Scientist: The target is a phycobilisome protein from Oscillatoriales: MQAINSKLQELINENEGQYLSPGDLQGMKRYLQTFAERVKTYEMLREKGDLLVRHALKKFMSLHPDIMQKHGQRCYYDMTQVMRYSALAILKDDPRFFNDSLVLWQCNILTAYQRQNSCGVAYRCLKETTQAHLPSSANQYLDPYINRMIEALDIPPKLMANVQKAAIAT

The starting minibinder is: MTREEIIELALSLFIEAWEEFAGDDDEDEFEIIRKIVFRVAKKIKPYVDDEDEEYSVLYEAFLRARRLRRRAR

Modelled complex:
């Protein structure tokens, strides 16, 4: 069984056969101190997540109606996955889990179809929706993961040109 | 080809590409995955008529590939 989060797993591996340092143990204590809030946030996202996604996509549809008409079910599925993986990453306090499980794959797939800009708008709509409908106690844990999606979709023009050339050549 | 066969093709292409790129020492993992995604997407494109189905197949293949990578580490 893997440890709850990647940082804890690294600490265990690096200290095999030794006691954890006071600094490493302090990090574990901080995680435990926030765990109850993380569980409450997870439960709130599980309960409200579908509504938040639908509200965000309604906003997005006003900006990109043609994308929603052609690809609405894919947009809904993708954003639902972002919410589910965000909720788990919050519970685990594990940004690496989020990046490795979702961002590396979804963002690169979207870029292959030249959708990174429009999907960046969609995740800004999600951020606005969660900020409007969730308490600040939940948003403090959620915002970093939505921001990570937005950041990963913001690809420099020069790099984007190279990526499009490789993907579109048929 | 069936959906499952296309998914398995995409997965096998990922494994092959990963073997090719895995020797690069410090290349950013995001960039490695990007190269792989683009190669695989290009190769499966002839077998899928609908962009949403193509996306769905590719995403499922990469979920399977991600699980294999975690176990191999």
């Amino acid at each position: 069984m893997q440890a709850i989060n990647s940082k804890l797993q690294e600490l265990i591996n690096e200290n095999e056969g030794q006691y954890l340092s006071p600094g490493d143990l302090q990090g574990m204590k901080r995680y435990l101190q926030t765990f109850a809030e993380r569980v409450k946030t997870y439960e709130m996202l599980r309960e409200k997540g579908d509504l938040l996604v639908r509200h965000a996509l309604k906003k997005f549809m006003s900006l990109h109606p043609d994308i929603m008409q052609k690809h609405g079910q894919r947009c809904y599925y993708d954003m639902t996955q972002v919410m589910r993986y965000s909720a788990l990453a919050i519970l685990k306090d594990d940004p690496r889990f989020f990046n490795d499980s979702l961002v590396l794959w979804q963002c690169n797939i979207l870029t292959a179809y030249q959708r990174q800009n429009s999907c960046g708008v969609a995740y800004r709509c999600l951020k606005e929706t969660t900020q409007a409908h969730l308490p600040s106690s939940a948003n403090q844990y959620l915002d970093p993961y939505i921001n990570r999606m937005i950041e990963a979709l913001d690809i420099p023009p020069k790099l984007m040109a190279n990526v499009q050339k490789a993907a579109i050549a048929t | 080809m069936t959906r499952e066969e296309i998914i398995e093709l995409a997965l096998s292409l990922f494994i092959e590409a990963w073997e090719e790129f895995a020797g690069d020492d410090d290349e950013d993992e995001f960039e490695i995955i990007r190269k792989i995604v683009f190669r695989v997407a290009k190769k499966i494109k002839p077998y899928v008529d609908d962009e949403d189905e193509e996306y769905s197949v590719l995403y499922e293949a990469f979920l399977r590939a991600r699980r294999l990578r975690r176990r191999a580490r």

Colleague: All structures and outcomes here are computed predictions, unconfirmed by experiment.

Scientist: Does p.Glu29Phe disrupt the binder's association with the target?

Colleague: Yes, predicted association is disrupted. Glu29, in binder helix 2, touches target Leu104 near the like-charged Asp100. Phenylalanine removes that charge, but the complex cannot be modelled reliably, so contacts offer no explanation. The starting design stays as the reference.

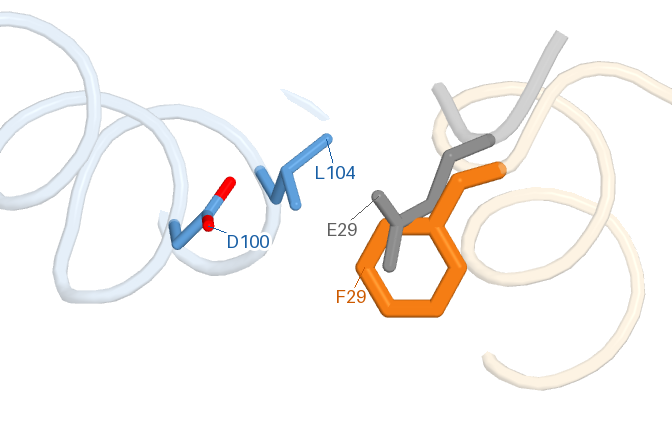
Position 29 in p.Glu29Phe, with the old side chain gray, the new one orange, and target Asp100 and Leu104 blue. Each close-up shows one of several predicted models, with close polar atoms joined by dashes; the text goes by what most predictions agree on, which may be fewer bonds.

Scientist: Is the p.Phe30Met variant a stronger binder?

Colleague: Yes, predicted stronger, and it becomes the reference. Methionine keeps the ring's contacts with target Val103, Leu104 and Asn108, though a backbone hydrogen bond to Asn108 goes. Its flexibility may let helix 2 settle, since binder Arg34 and Phe38 now reach target Ile155 and Met160.

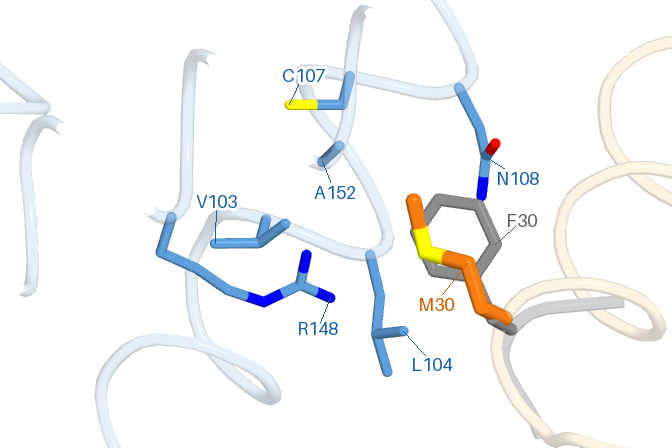
The p.Phe30Met site beside target Val103, Leu104 and Asn108.

Scientist: After p.Lys42Tyr and p.Phe62Met, does the binder bind more or less avidly?

Colleague: More avidly, the predictions suggest, and both carry forward. Lys42 has no lasting partner, whereas tyrosine rests against target Ile168. In helix 3, Met62 retains phenylalanine's contacts with target Trp105 and Ile109. The added hydrophobic contact may help, but neither mutation is tested alone.

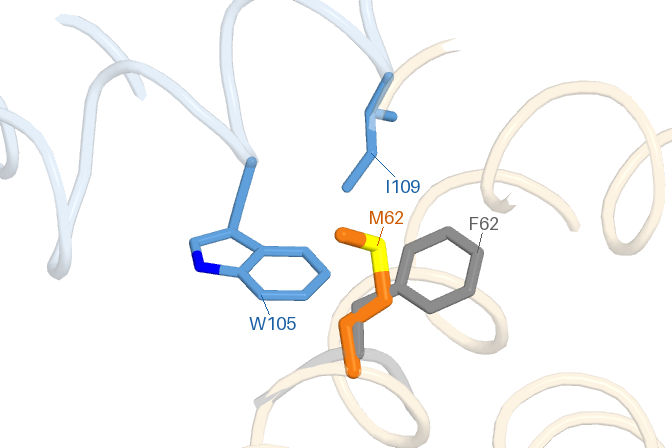
The p.Phe62Met site with target Trp105 and Ile109.

Scientist: Would p.Glu29Lys with p.Ser56Phe bind better or worse than the reference?

Colleague: Better, as modelled, so this is the new reference. Lys29 replaces like-charge repulsion with a salt bridge to target Asp100 and still touches Leu104. Ser56 only grazes target Arg74, while phenylalanine lies against both Arg74 and Tyr77. Either could contribute.

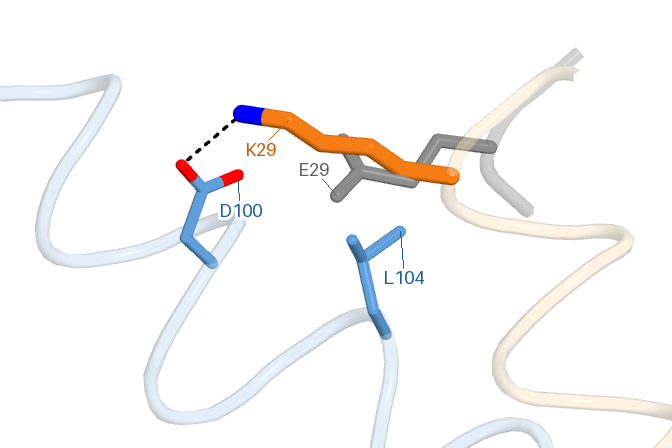
The p.Glu29Lys site with target Asp100 and Leu104.

Scientist: Do p.Glu51Tyr and p.Arg66Trp disrupt association?

Colleague: Yes, severely in the prediction, and both are dropped. In helix 3, Glu51 forms salt bridges with target Arg74 and Arg115, while Arg66 hydrogen-bonds to the backbone of target Ser101. Bulky aromatics probably replace these poorly, but no trustworthy arrangement emerges to show it.

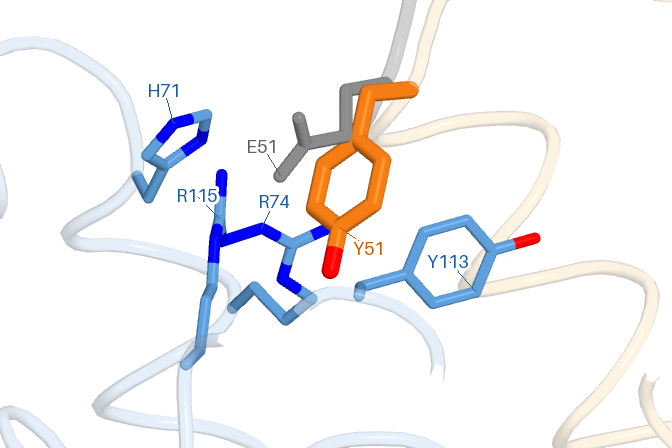
The p.Glu51Tyr site among target Arg74, Tyr113 and Arg115.

Scientist: Is the variant with p.Val37Ser and p.Glu54Leu a stronger binder?

Colleague: No, it's predicted to be much weaker. Val37 nestles among target Trp105, Asn108 and Ile109; small, polar serine keeps only Asn108. Leu54 still touches target Tyr113 but cannot make glutamate's hydrogen bond to it. Both losses could matter, and the reference stands.

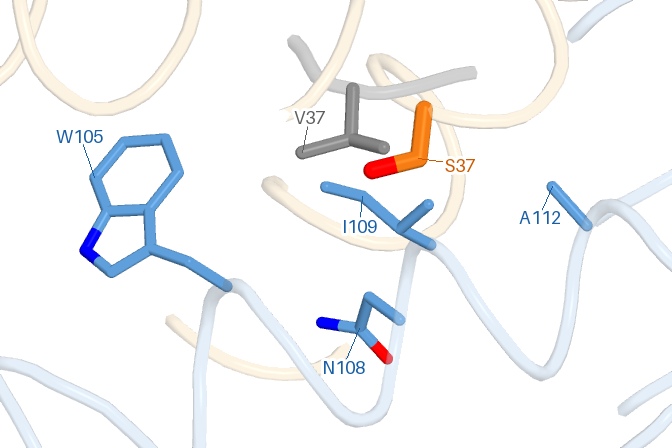
The p.Val37Ser site with target Trp105, Asn108 and Ile109.

Scientist: After p.Arg34Leu, is binding more or less avid?

Colleague: Far less avid, by prediction, so Arg34 stays. Leucine keeps arginine's contacts with target Asn108 and Val163 and adds Thr111, which doesn't explain the decline. Elsewhere, binder Trp18 and Val37 lose target Trp105, so perhaps the binder sits differently without the long, charged side chain.

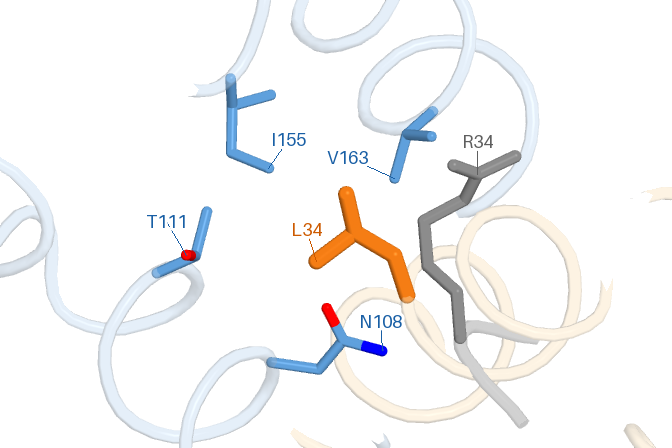
The p.Arg34Leu site with target Asn108, Thr111 and Val163.

Scientist: Would p.Arg34His with p.Glu54Leu bind better or worse?

Colleague: Much worse than the reference, as computed, and neither is kept. His34 hydrogen-bonds to target Asn108 but loses Val163, and Leu54 again lacks the bond to Tyr113. Their effects can't be separated, though both shorter replacements for Arg34 appear in poorer variants.

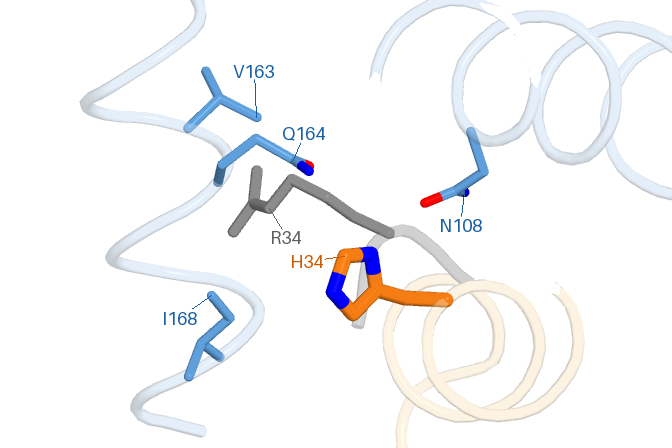
The p.Arg34His site with target Asn108 and Val163.

Scientist: Does p.Glu51Ala disrupt association?

Colleague: Yes, predicted association suffers, so Glu51 stays. Alanine gives up the salt bridges to target Arg74 and Arg115 and the contact with Tyr113, and finds no steady replacement. This positively charged patch seems to want an acidic partner.

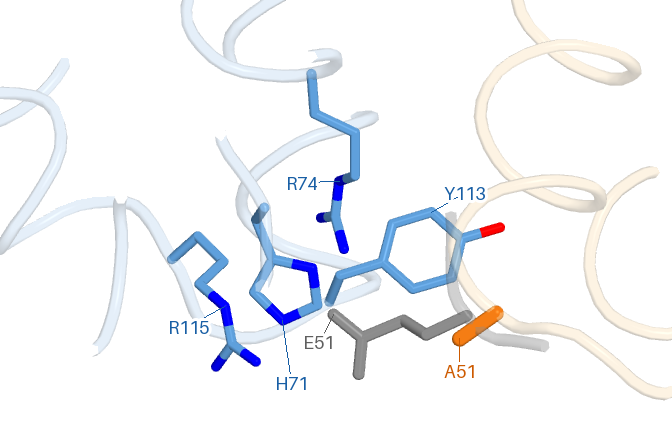
The p.Glu51Ala site with target Arg74, Tyr113 and Arg115.

Scientist: Is the variant with p.Tyr59Trp and p.Met62Leu a stronger binder?

Colleague: Yes, stronger in the prediction, and it becomes the reference. Tyr59 touches target Tyr77 and Ile109; tryptophan's larger ring system also reaches Gln81, Trp105 and Gln106. Leu62 keeps methionine's contact with Trp105. Fuller coverage at 59 is a plausible reason, though the mutations come together.

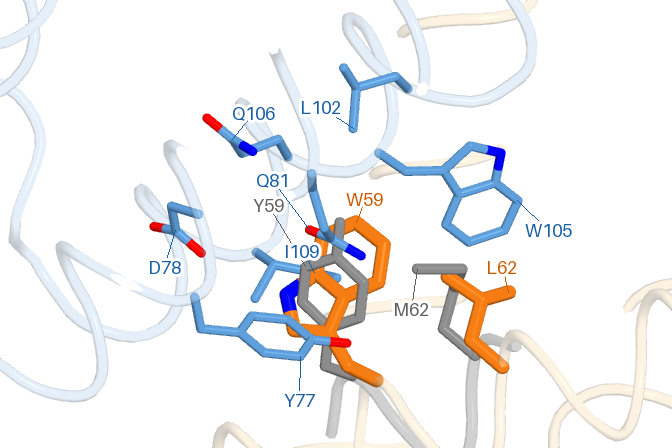
The p.Tyr59Trp and p.Met62Leu sites with target Tyr77, Gln81, Trp105, Gln106 and Ile109.

Scientist: After p.Met30Phe and p.Ala65Phe, does it bind more or less avidly?

Colleague: More avidly, the modelling suggests, and both carry forward. Phe30 keeps the contacts Met30 now has with target Leu104 and Asn108, adding Cys107 and Ile155. Phe65 just brushes target Trp105, where alanine has no stable contact. This undoes an earlier favorable mutation, so either the preference at 30 depends on its surroundings or Phe65 supplies the gain.

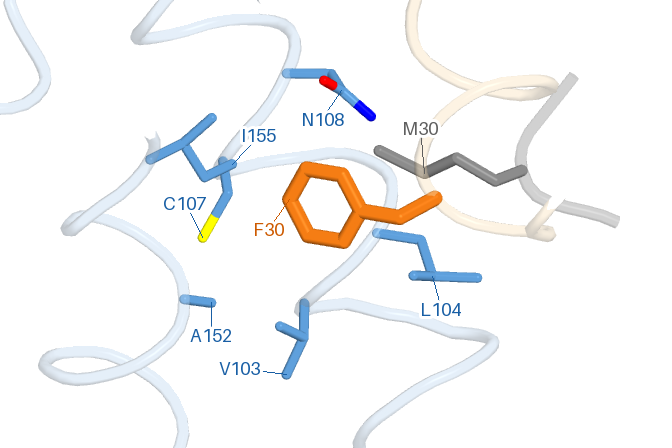
The p.Met30Phe site with target Leu104, Cys107, Asn108 and Ile155.

Scientist: Would p.Glu51Ile bind better or worse than the reference?

Colleague: Far worse, as predicted, and it is discarded. Isoleucine still touches target Tyr113 but loses the salt bridge to Arg74. Hydrophobic contact apparently cannot substitute for the charge.

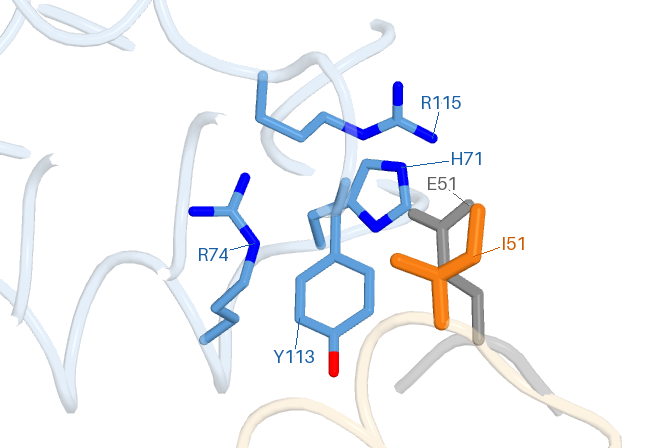
The p.Glu51Ile site with target Arg74 and Tyr113.

Scientist: Do p.Phe38Val and p.Glu51Arg disrupt association?

Colleague: Yes, the predicted disruption is large, and the reference stands. Phe38, in helix 2, spans target Thr111, Ala112, Met160, Val163 and Gln164, probably too much for valine. Arg51 puts a positive charge where glutamate pairs with target Arg74. Without a dependable model of the complex, both explanations remain guesses.

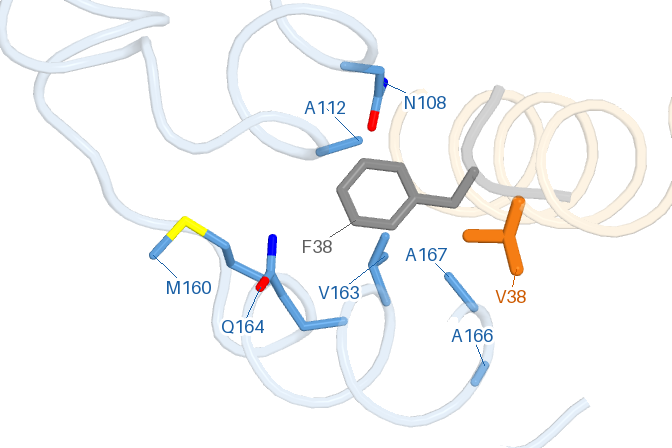
The p.Phe38Val site with target Ala112, Met160, Val163 and Gln164.

Scientist: Is the variant with p.Tyr42Ile and p.Trp59Arg a stronger binder?

Colleague: No, it's predicted to be far weaker, so both are dropped. Ile42 trades target Ile168 for Ala167 and Thr170. Arg59 keeps target Tyr77 and gains a salt bridge to Asp78, but loses Gln81, Trp105, Gln106 and Ile109. The charge pair may be poor compensation for tryptophan's broad surface, though Ile42 could also cost something.

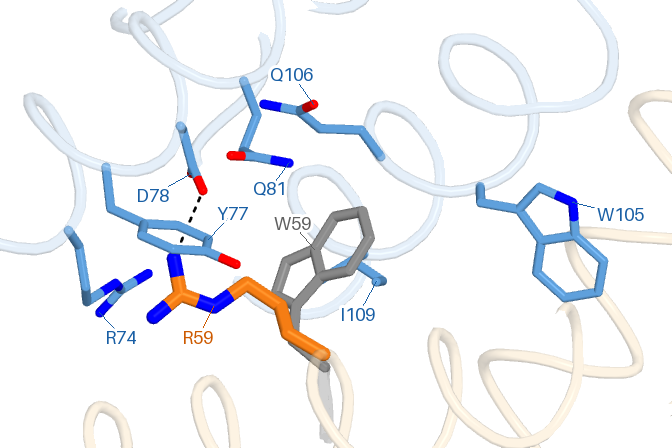
The p.Trp59Arg site with target Tyr77, Asp78, Trp105 and Ile109.

Scientist: After p.Glu51Thr and p.Phe56Tyr, is binding more or less avid?

Colleague: Less avid in the prediction, and neither is kept. Thr51 touches target Tyr113 and hydrogen-bonds to Arg115, but the salt bridge to Arg74 is gone. Tyr56 retains target Tyr77 while losing Gln73 and Arg74. Both loosen contact with Arg74, which may explain the decline.

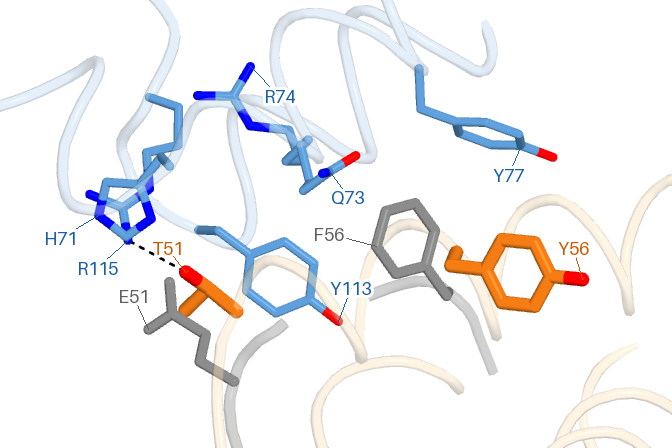
The p.Glu51Thr and p.Phe56Tyr sites with target Gln73, Arg74, Tyr77, Tyr113 and Arg115.

Scientist: Would p.Phe30Tyr with p.Tyr55Arg bind better or worse?

Colleague: Much worse than the reference, as modelled, so both are set aside. Tyr30 loses target Cys107 and the backbone bond to Asn108, instead hydrogen-bonding to Ala152's backbone. Arg55 turns tyrosine's hydrogen bond with target Asp78 into a salt bridge, but loses Leu110 and sits near Arg74 and Arg115. Repulsion may contribute, as binder Glu51 and Asp52 also lose their salt bridges to Arg74.

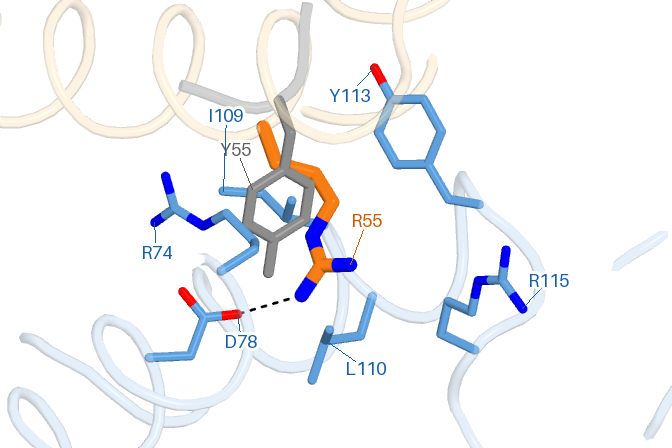
The p.Tyr55Arg site with target Arg74, Asp78, Leu110 and Arg115.

Scientist: Does p.Phe56Asp disrupt association?

Colleague: Yes, predicted association is disrupted, and Phe56 stays. Aspartate forms a salt bridge with target Arg74 but gives up the ring's packing against Gln73, Arg74 and Tyr77. Here, covering the surface seems worth more than another charge pair.

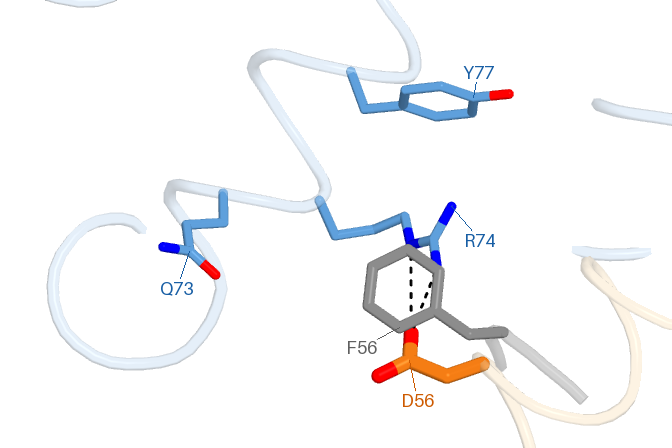
The p.Phe56Asp site with target Gln73, Arg74 and Tyr77.

Scientist: Which design comes out best overall?

Colleague: The one carrying p.Glu29Lys, p.Lys42Tyr, p.Ser56Phe, p.Tyr59Trp, p.Phe62Leu and p.Ala65Phe, with Phe30 restored. It has a confidently modelled interface and is predicted to bind far better than the start: MTREEIIELALSLFIEAWEEFAGDDDEDKFEIIRKIVFRVAYKIKPYVDDEDEEYFVLWEALLRFRRLRRRAR

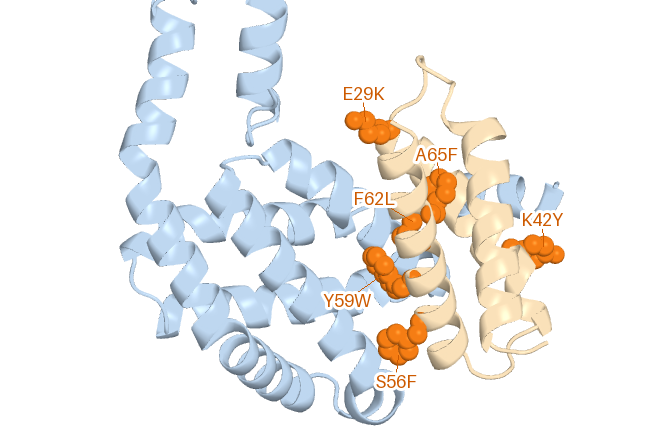
The final complex, target pale blue and binder pale orange, with side chains that differ from the start as orange spheres.

Scientist: So what does this target want from a binder?

Colleague: The predictions favor hydrophobic coverage of the target's Leu104 to Tyr113 stretch and its neighbors. Binder helix 2 supplies Phe30, Val37, Phe38 and Tyr42; helix 3 supplies aromatics at 55, 56 and 59, with Leu62 against target Trp105. They also favor an acid at binder position 51 facing target Arg74, lysine at 29 facing Asp100, arginine at 34 beside Asn108, and glutamate at 54 bonding to Tyr113.

Many of these preferences rest on paired mutations; those for Glu51, Arg34 and Phe56 have support from single ones. The predictions argue against removing Glu51's charge, shortening Arg34, putting phenylalanine at 29, shrinking the hydrophobic side chains at 37 and 38, or trading a well-seated aromatic for a salt bridge.